Student: The target is a macro domain-containing protein from Enterobacterales: MSSLISYHIGDASIPIHNSTIIIHIVNNCGKWGEGFVISLSKRFPITKDSYLSWFKSGFNMGDVQFLSVDDENRIFVANMLAQNGIKKSVKDSKKYICYDSLENCLSEVSDFALKERLVVQLPMIGSGLGGGDWDTILFIIIKKLSYNKIRCHIFKLS

The starting binder is a nanobody, numbered sequentially along its chain: QVQLVESGGGLVQAGGSLRLSCAASGFTFSIHKVYWYRQAPGKEREWVAAITSTRGTTRYADSVKGRFTISRDNAKNTVYLQMNSLKPEDTAVYYCNVQVLQPLGPMKNYWGQGTQVTVSA

Predicted complex (target, then binder):
Amino acid sequence: MSSLISYHIGDASIPIHNSTIIIHIVNNCGKWGEGFVISLSKRFPITKDSYLSWFKSGFNMGDVQFLSVDDENRIFVANMLAQNGIKKSVKDSKKYICYDSLENCLSEVSDFALKERLVVQLPMIGSGLGGGDWDTILFIIIKKLSYNKIRCHIFKLS
Amino acid sequence: QVQLVESGGGLVQAGGSLRLSCAASGFTFSIHKVYWYRQAPGKEREWVAAITSTRGTTRYADSVKGRFTISRDNAKNTVYLQMNSLKPEDTAVYYCNVQVLQPLGPMKNYWGQGTQVTVSA
Repeated sequence: MSSLISYHIGDASIPIHNSTIIIHIVNNCGKWGEGFVISLSKRFPITKDSYLSWFKSGFNMGDVQFLSVDDENRIFVANMLAQNGIKKSVKDSKKYICYDSLENCLSEVSDFALKERLVVQLPMIGSGLGGGDWDTILFIIIKKLSYNKIRCHIFKLS
Repeated sequence: QVQLVESGGGLVQAGGSLRLSCAASGFTFSIHKVYWYRQAPGKEREWVAAITSTRGTTRYADSVKGRFTISRDNAKNTVYLQMNSLKPEDTAVYYCNVQVLQPLGPMKNYWGQGTQVTVSA
């Protein structure tokens, strides 16, 4: 069976196709200062602004904020609330990613991407600052996106 | 102008049933996913059920699975929540919700004013 997952080296914040949703994990602490979000908000400042407003208005683990960031080219961003807390120091080995919340987030992404006829683009979510196991995260991605015939482009920096 | 109006709430004894309605206007209802939420006094609003637009796929919170059924009638721009085997813990204000795309920025959430459901022991 053909794979609906393609791997790339590069910046996941650069859309490689029109009609694309860029998805990534946000924390529940209102923090936007490290990792992929820096590149994302440099390219699409509304992503950070919308996340901070959403934090102030209130949200729950497993929720997703969908944004339109380019109407002409049909580029969207999903701020997926699947991280409970933030890494405290370089020695902190705790897992902050919540897999159940990620599963809920990706169900919402699947519904949105099917409705809007989008491909999904993402960095290596949840395994860096979130402390998650990539094999587990990839399994959830396959279950929620690939099994629904949604093409995914996963980006690694190196 | 987007408008959502819930109705059908009321007082019912445990084990009873109620059917809630959410009437929608001011947008293309047939292409929007519709959510039901509820909020009990002193608690955070919680998701209850959802129904997609294209295939009518339904999803439910674990606490209501097997007891509640969401459905839609696109000709009447209405979503229903059939609530059976009601328990006192189902007591809450029930809200319907849609999220509507904007040309730029976050999807805009629209909520109804809610309908009260009270389940007595």

All structures and outcomes here are computed predictions, not laboratory measurements.

Does Gly105→Pro strengthen binding?

Tutor: No, predicted binding gets far weaker. Gly105, in the binder's CDR3 loop, makes a backbone-to-backbone hydrogen bond with target Ser68, whereas the variant has no reliable pose. Proline restricts the backbone and lacks an amide hydrogen, either of which could spoil that pairing.

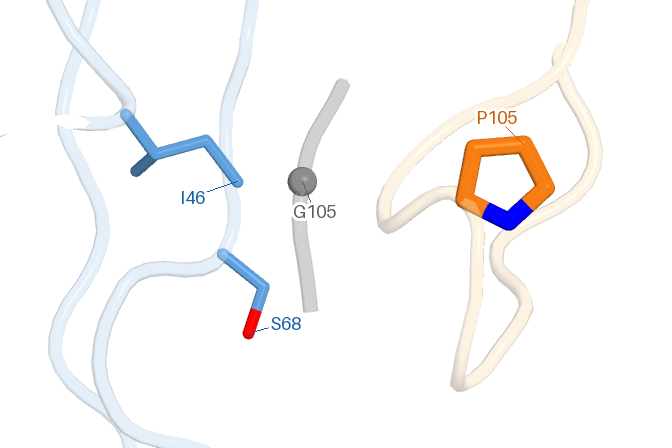
Gly105→Pro overlaid on the earlier pose, with the old residue gray, the new one orange, and target Ile46 and Ser68 blue. Only one of the repeated predictions is pictured each time, with dashes for its possible hydrogen bonds; some don't hold up in repeat predictions, and the text doesn't count them.

Student: Does Gly105→Phe make a better or a worse binder?

Tutor: A far worse one, as modelled, again with no dependable placement. Phenylalanine keeps the amide hydrogen, so pairing with target Ser68 probably needs glycine's small size or flexibility.

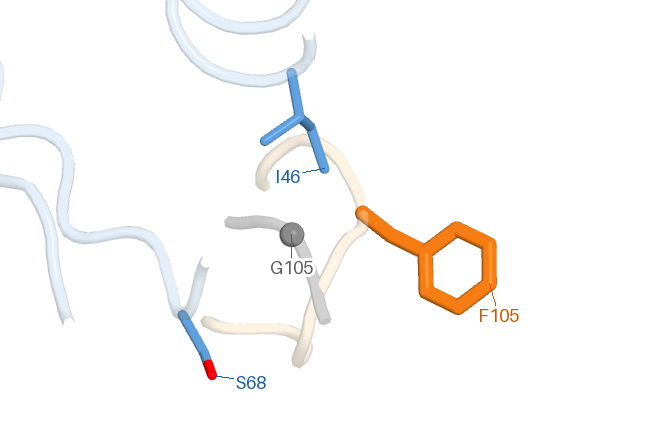
Gly105→Phe with target Ile46 and Ser68.

Student: Explain how Ile31→Val/Thr52→Ile/Leu101→His changes binding.

Tutor: It severely erodes predicted binding. Originally, Ile31's backbone hydrogen-bonds to target Lys115, Thr52 grazes target Asp111, and Leu101 rests against target Phe76 and Phe112. The variant's contacts are too uncertain to read. Polar histidine may suit that aromatic patch poorly, but its effect is not isolated.

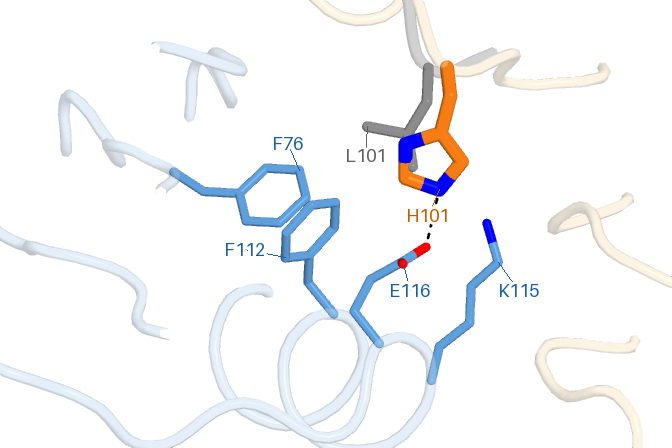
Leu101→His with target Phe76, Phe112, Lys115 and Glu116.

Student: After Ile31→Val/Tyr35→Asp/Leu104→Arg, how well does it bind?

Tutor: Probably about as well as before, so the starting design remains the running best. In CDR1, Val31 keeps the backbone bond to target Lys115, while Asp35 loses tyrosine's hydrogen bond to target Glu108. CDR3 position 104 trades target Val69 for Ile46, and binder Met107 leaves target Phe112.

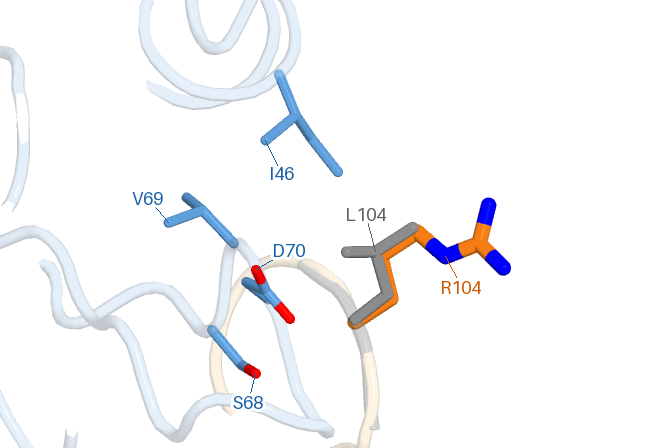
Leu104→Arg with target Ile46, Ser68, Val69 and Asp70.

Student: Does Arg59→Asn strengthen binding?

Tutor: No, computed binding gets weaker. Arg59 in CDR2 forms a salt bridge with target Asp111; the shorter, neutral asparagine only brushes target Asn104. Binder Ile31 also loses its bond to target Lys115. This acidic surface seems to favor a long, positive side chain.

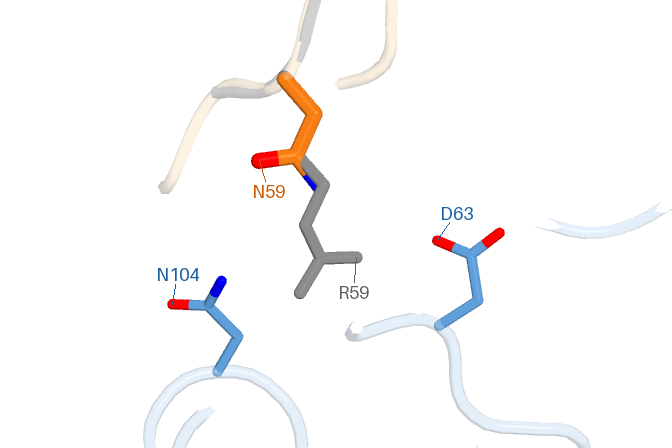
Arg59→Asn with target Asp63 and Asn104, the old binder overlaid on the new pose.

Student: Is the binder better or worse with Arg59→His/Leu101→Phe?

Tutor: Far worse, by prediction, with no trustworthy pose. Histidine is unlikely to keep the salt bridge to target Asp111, and phenylalanine may crowd target Phe76 and Phe112. Either could be responsible.

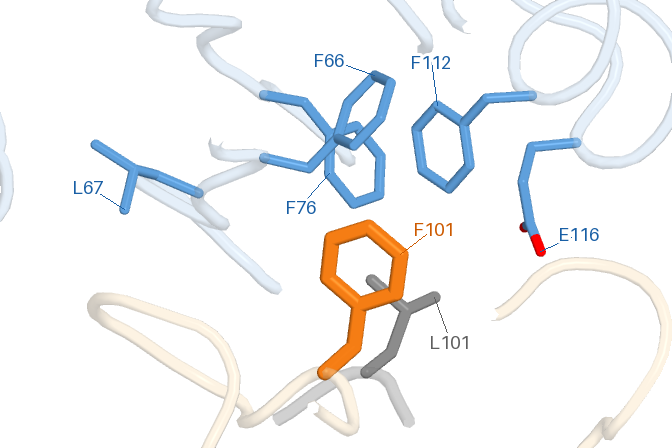
Leu101→Phe with target Phe66, Leu67, Phe76, Phe112 and Glu116.

Student: How does Pro103→Arg/Met107→Val change binding?

Tutor: It boosts predicted binding and becomes the running best. In CDR3, Arg103 keeps the backbone bond to target Ser68 and adds a salt bridge to target Asp71. Val107 retains backbone pairing and packing with target Phe66 but gives up Phe112. Binder Leu104 gains contact with target Asp70, while binder Ile31 loses its bond to target Lys115. The new charge pair plausibly helps, though the replacements come together.

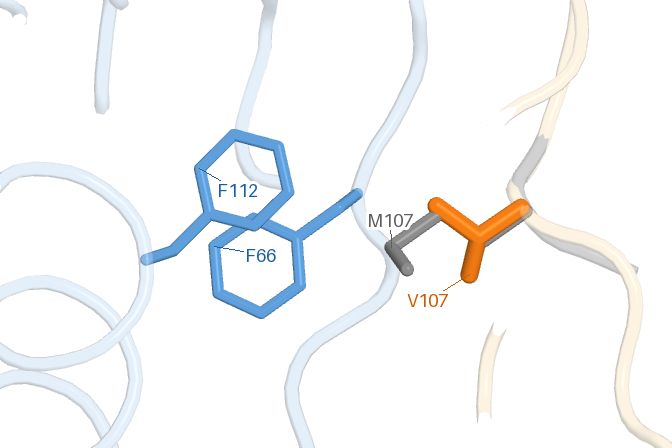
Met107→Val with target Phe66 and Phe112.

Student: After Lys33→Trp, how well does it bind?

Tutor: Probably far less well. Lys33 in CDR1 forms salt bridges with target Glu108 and Asp111, and the variant finds no convincing pose. A bulky, neutral ring presumably cannot stand in for a positive charge against this acidic helix.

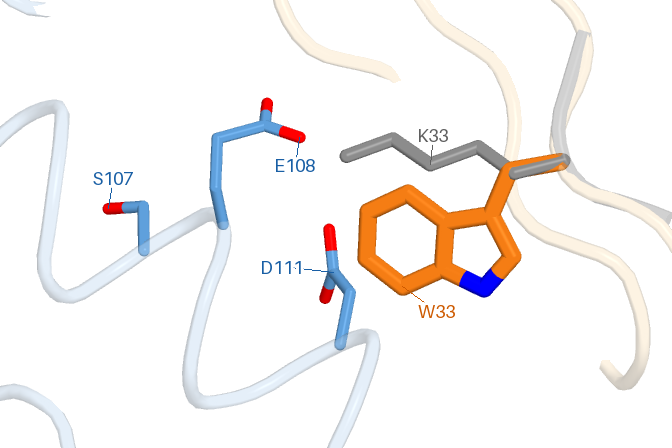
Lys33→Trp overlaid on the earlier pose, with target Ser107, Glu108 and Asp111.

Student: Does Ser30→Tyr strengthen binding?

Tutor: No, modelled binding gets much weaker. Neither residue at this CDR1 position touches the target consistently, so the contacts do not explain the drop.

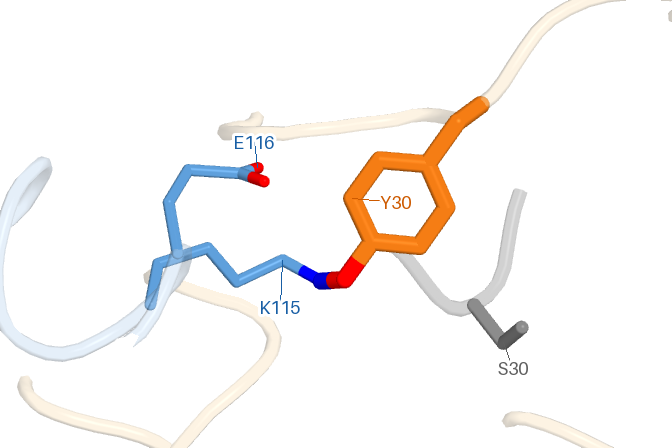
Ser30→Tyr with target Lys115 and Glu116, the old binder overlaid on the new pose.

Student: Does Ser53→Gly make a better or a worse binder?

Tutor: A better one, as predicted, and it becomes the running best. This CDR2 position has no lasting target contact before or after. Glycine might let the loop settle differently, but that is conjecture.

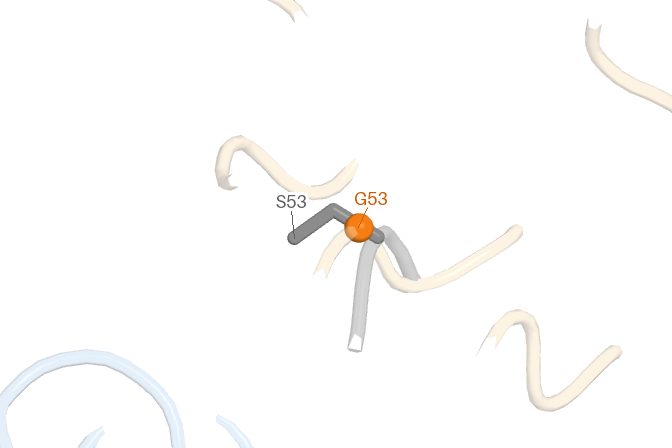
Ser53→Gly, with no target residue close enough to draw.

Student: Explain how Tyr35→Lys/Arg59→Val/Leu104→Tyr changes binding.

Tutor: It erodes predicted binding. Lys35 turns a hydrogen bond with target Glu108 into a salt bridge, but Val59 forfeits arginine's bridges to target Glu108 and Asp111. Tyr104 keeps target Val69 and swaps Asp70 for Ile46, and binder Thr52 leaves target Asp111. Losing Arg59 is a likely cause, given the asparagine variant.

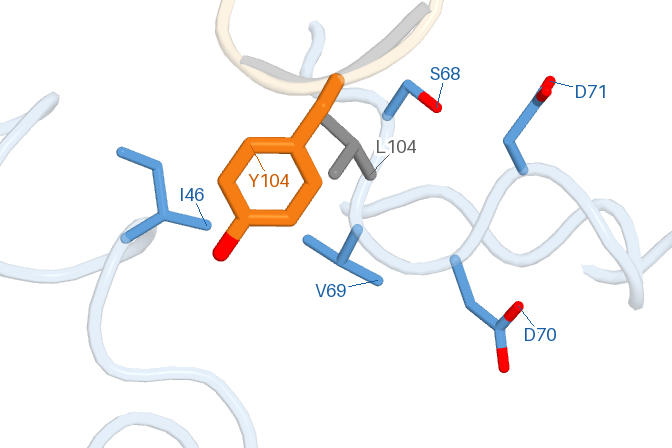
Leu104→Tyr with target Ile46, Val69 and Asp70.

Student: After Tyr35→Trp/Arg59→Trp/Gly105→Tyr, how well does it bind?

Tutor: Probably far less well, and its placement is unresolved. Large aromatics replace residues that bond to target Glu108, Asp111 and Ser68. Losing Gly105 might suffice, judging from its single replacements.

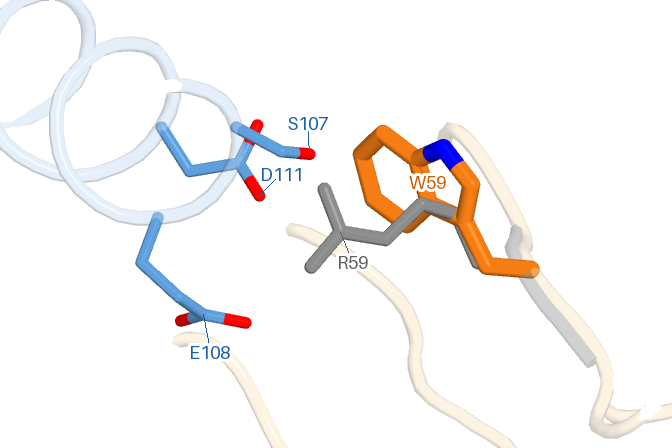
Arg59→Trp overlaid on the earlier pose, with target Ser107, Glu108 and Asp111.

Student: With Gly53 in place, does Ser30→Tyr strengthen binding?

Tutor: No, predicted binding is again much weaker. Position 30 still makes no stable contact, and binder Arg55 loses its hydrogen bond to target Asn148, suggesting an indirect disturbance.

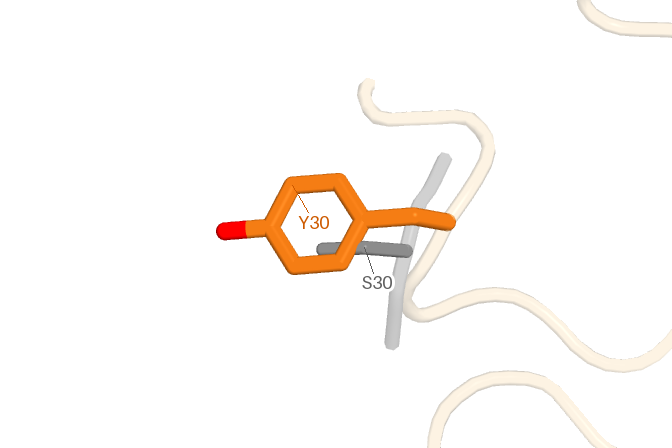
Ser30→Tyr, with no target residue near enough to show.

Student: Is the binder better or worse with Leu104→Phe?

Tutor: Neither; computed binding stays comparable, and the running best keeps leucine. Phenylalanine lies against target Ile46 and Val69 instead of Val69 and Asp70, apparently an even trade.

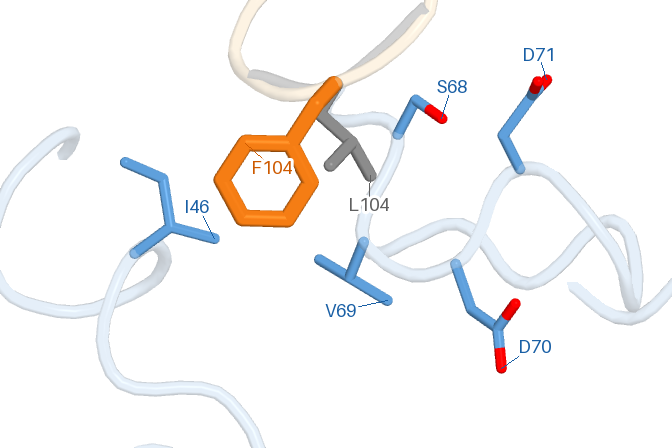
Leu104→Phe with target Ile46, Val69 and Asp70.

Student: How does Phe29→Ser/Ser30→Tyr/Val107→Leu change binding?

Tutor: It boosts predicted binding and becomes the running best. The pose shifts: Tyr30 now leans on target Lys115, and binder His32 meets target Phe112 and Lys115 and hydrogen-bonds to Glu116. Position 29 still lacks a steady contact, and Leu107 holds target Phe66 as valine does. Binder Lys33 loses target Asp111, and binder Tyr35 loses its bond to target Glu108. Removing Phe29 may let CDR1 accommodate a tyrosine that hurts alone, but no variant isolates this.

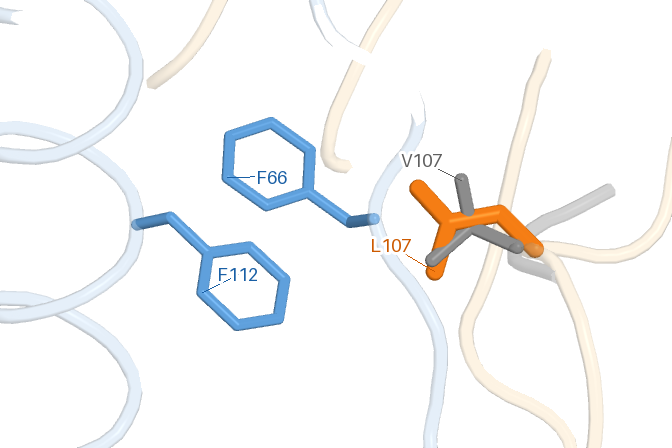
Val107→Leu with target Phe66 and Phe112.

Student: Which design is best overall?

Tutor: The one carrying Phe29→Ser/Ser30→Tyr/Ser53→Gly/Pro103→Arg/Met107→Leu, predicted to bind far better than the start, with a confidently modelled interface: QVQLVESGGGLVQAGGSLRLSCAASGFTSYIHKVYWYRQAPGKEREWVAAITGTRGTTRYADSVKGRFTISRDNAKNTVYLQMNSLKPEDTAVYYCNVQVLQRLGPLKNYWGQGTQVTVSA

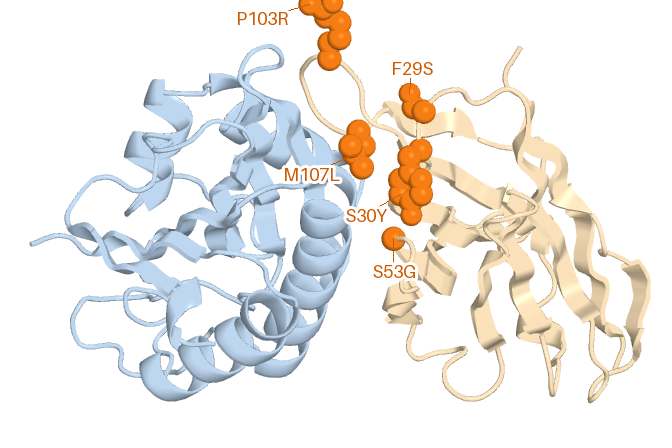
The final complex, with the target pale blue, the binder pale orange and the changed side chains as orange spheres.

Student: What does this target want from a binder?

Tutor: The predictions favor a CDR3 whose backbone pairs with the target strand at Phe66 and Ser68, with glycine at binder position 105 and an aliphatic residue at 107. Around these, binder Leu101 covers target Phe76 and Phe112, binder Arg103 reaches target Asp71, and position 104 accepts leucine or phenylalanine.

They also favor positive side chains at binder positions 33 and 59, which both end up bridging target Asp63 and Glu108. In the shifted pose, binder Tyr30 and His32 add ring contacts around target Lys115.

They disfavor replacing binder Gly105, removing the charge at 33 or 59, and introducing Tyr30 alone. Histidine or phenylalanine at 101 is also suspect, although each appears only alongside other replacements.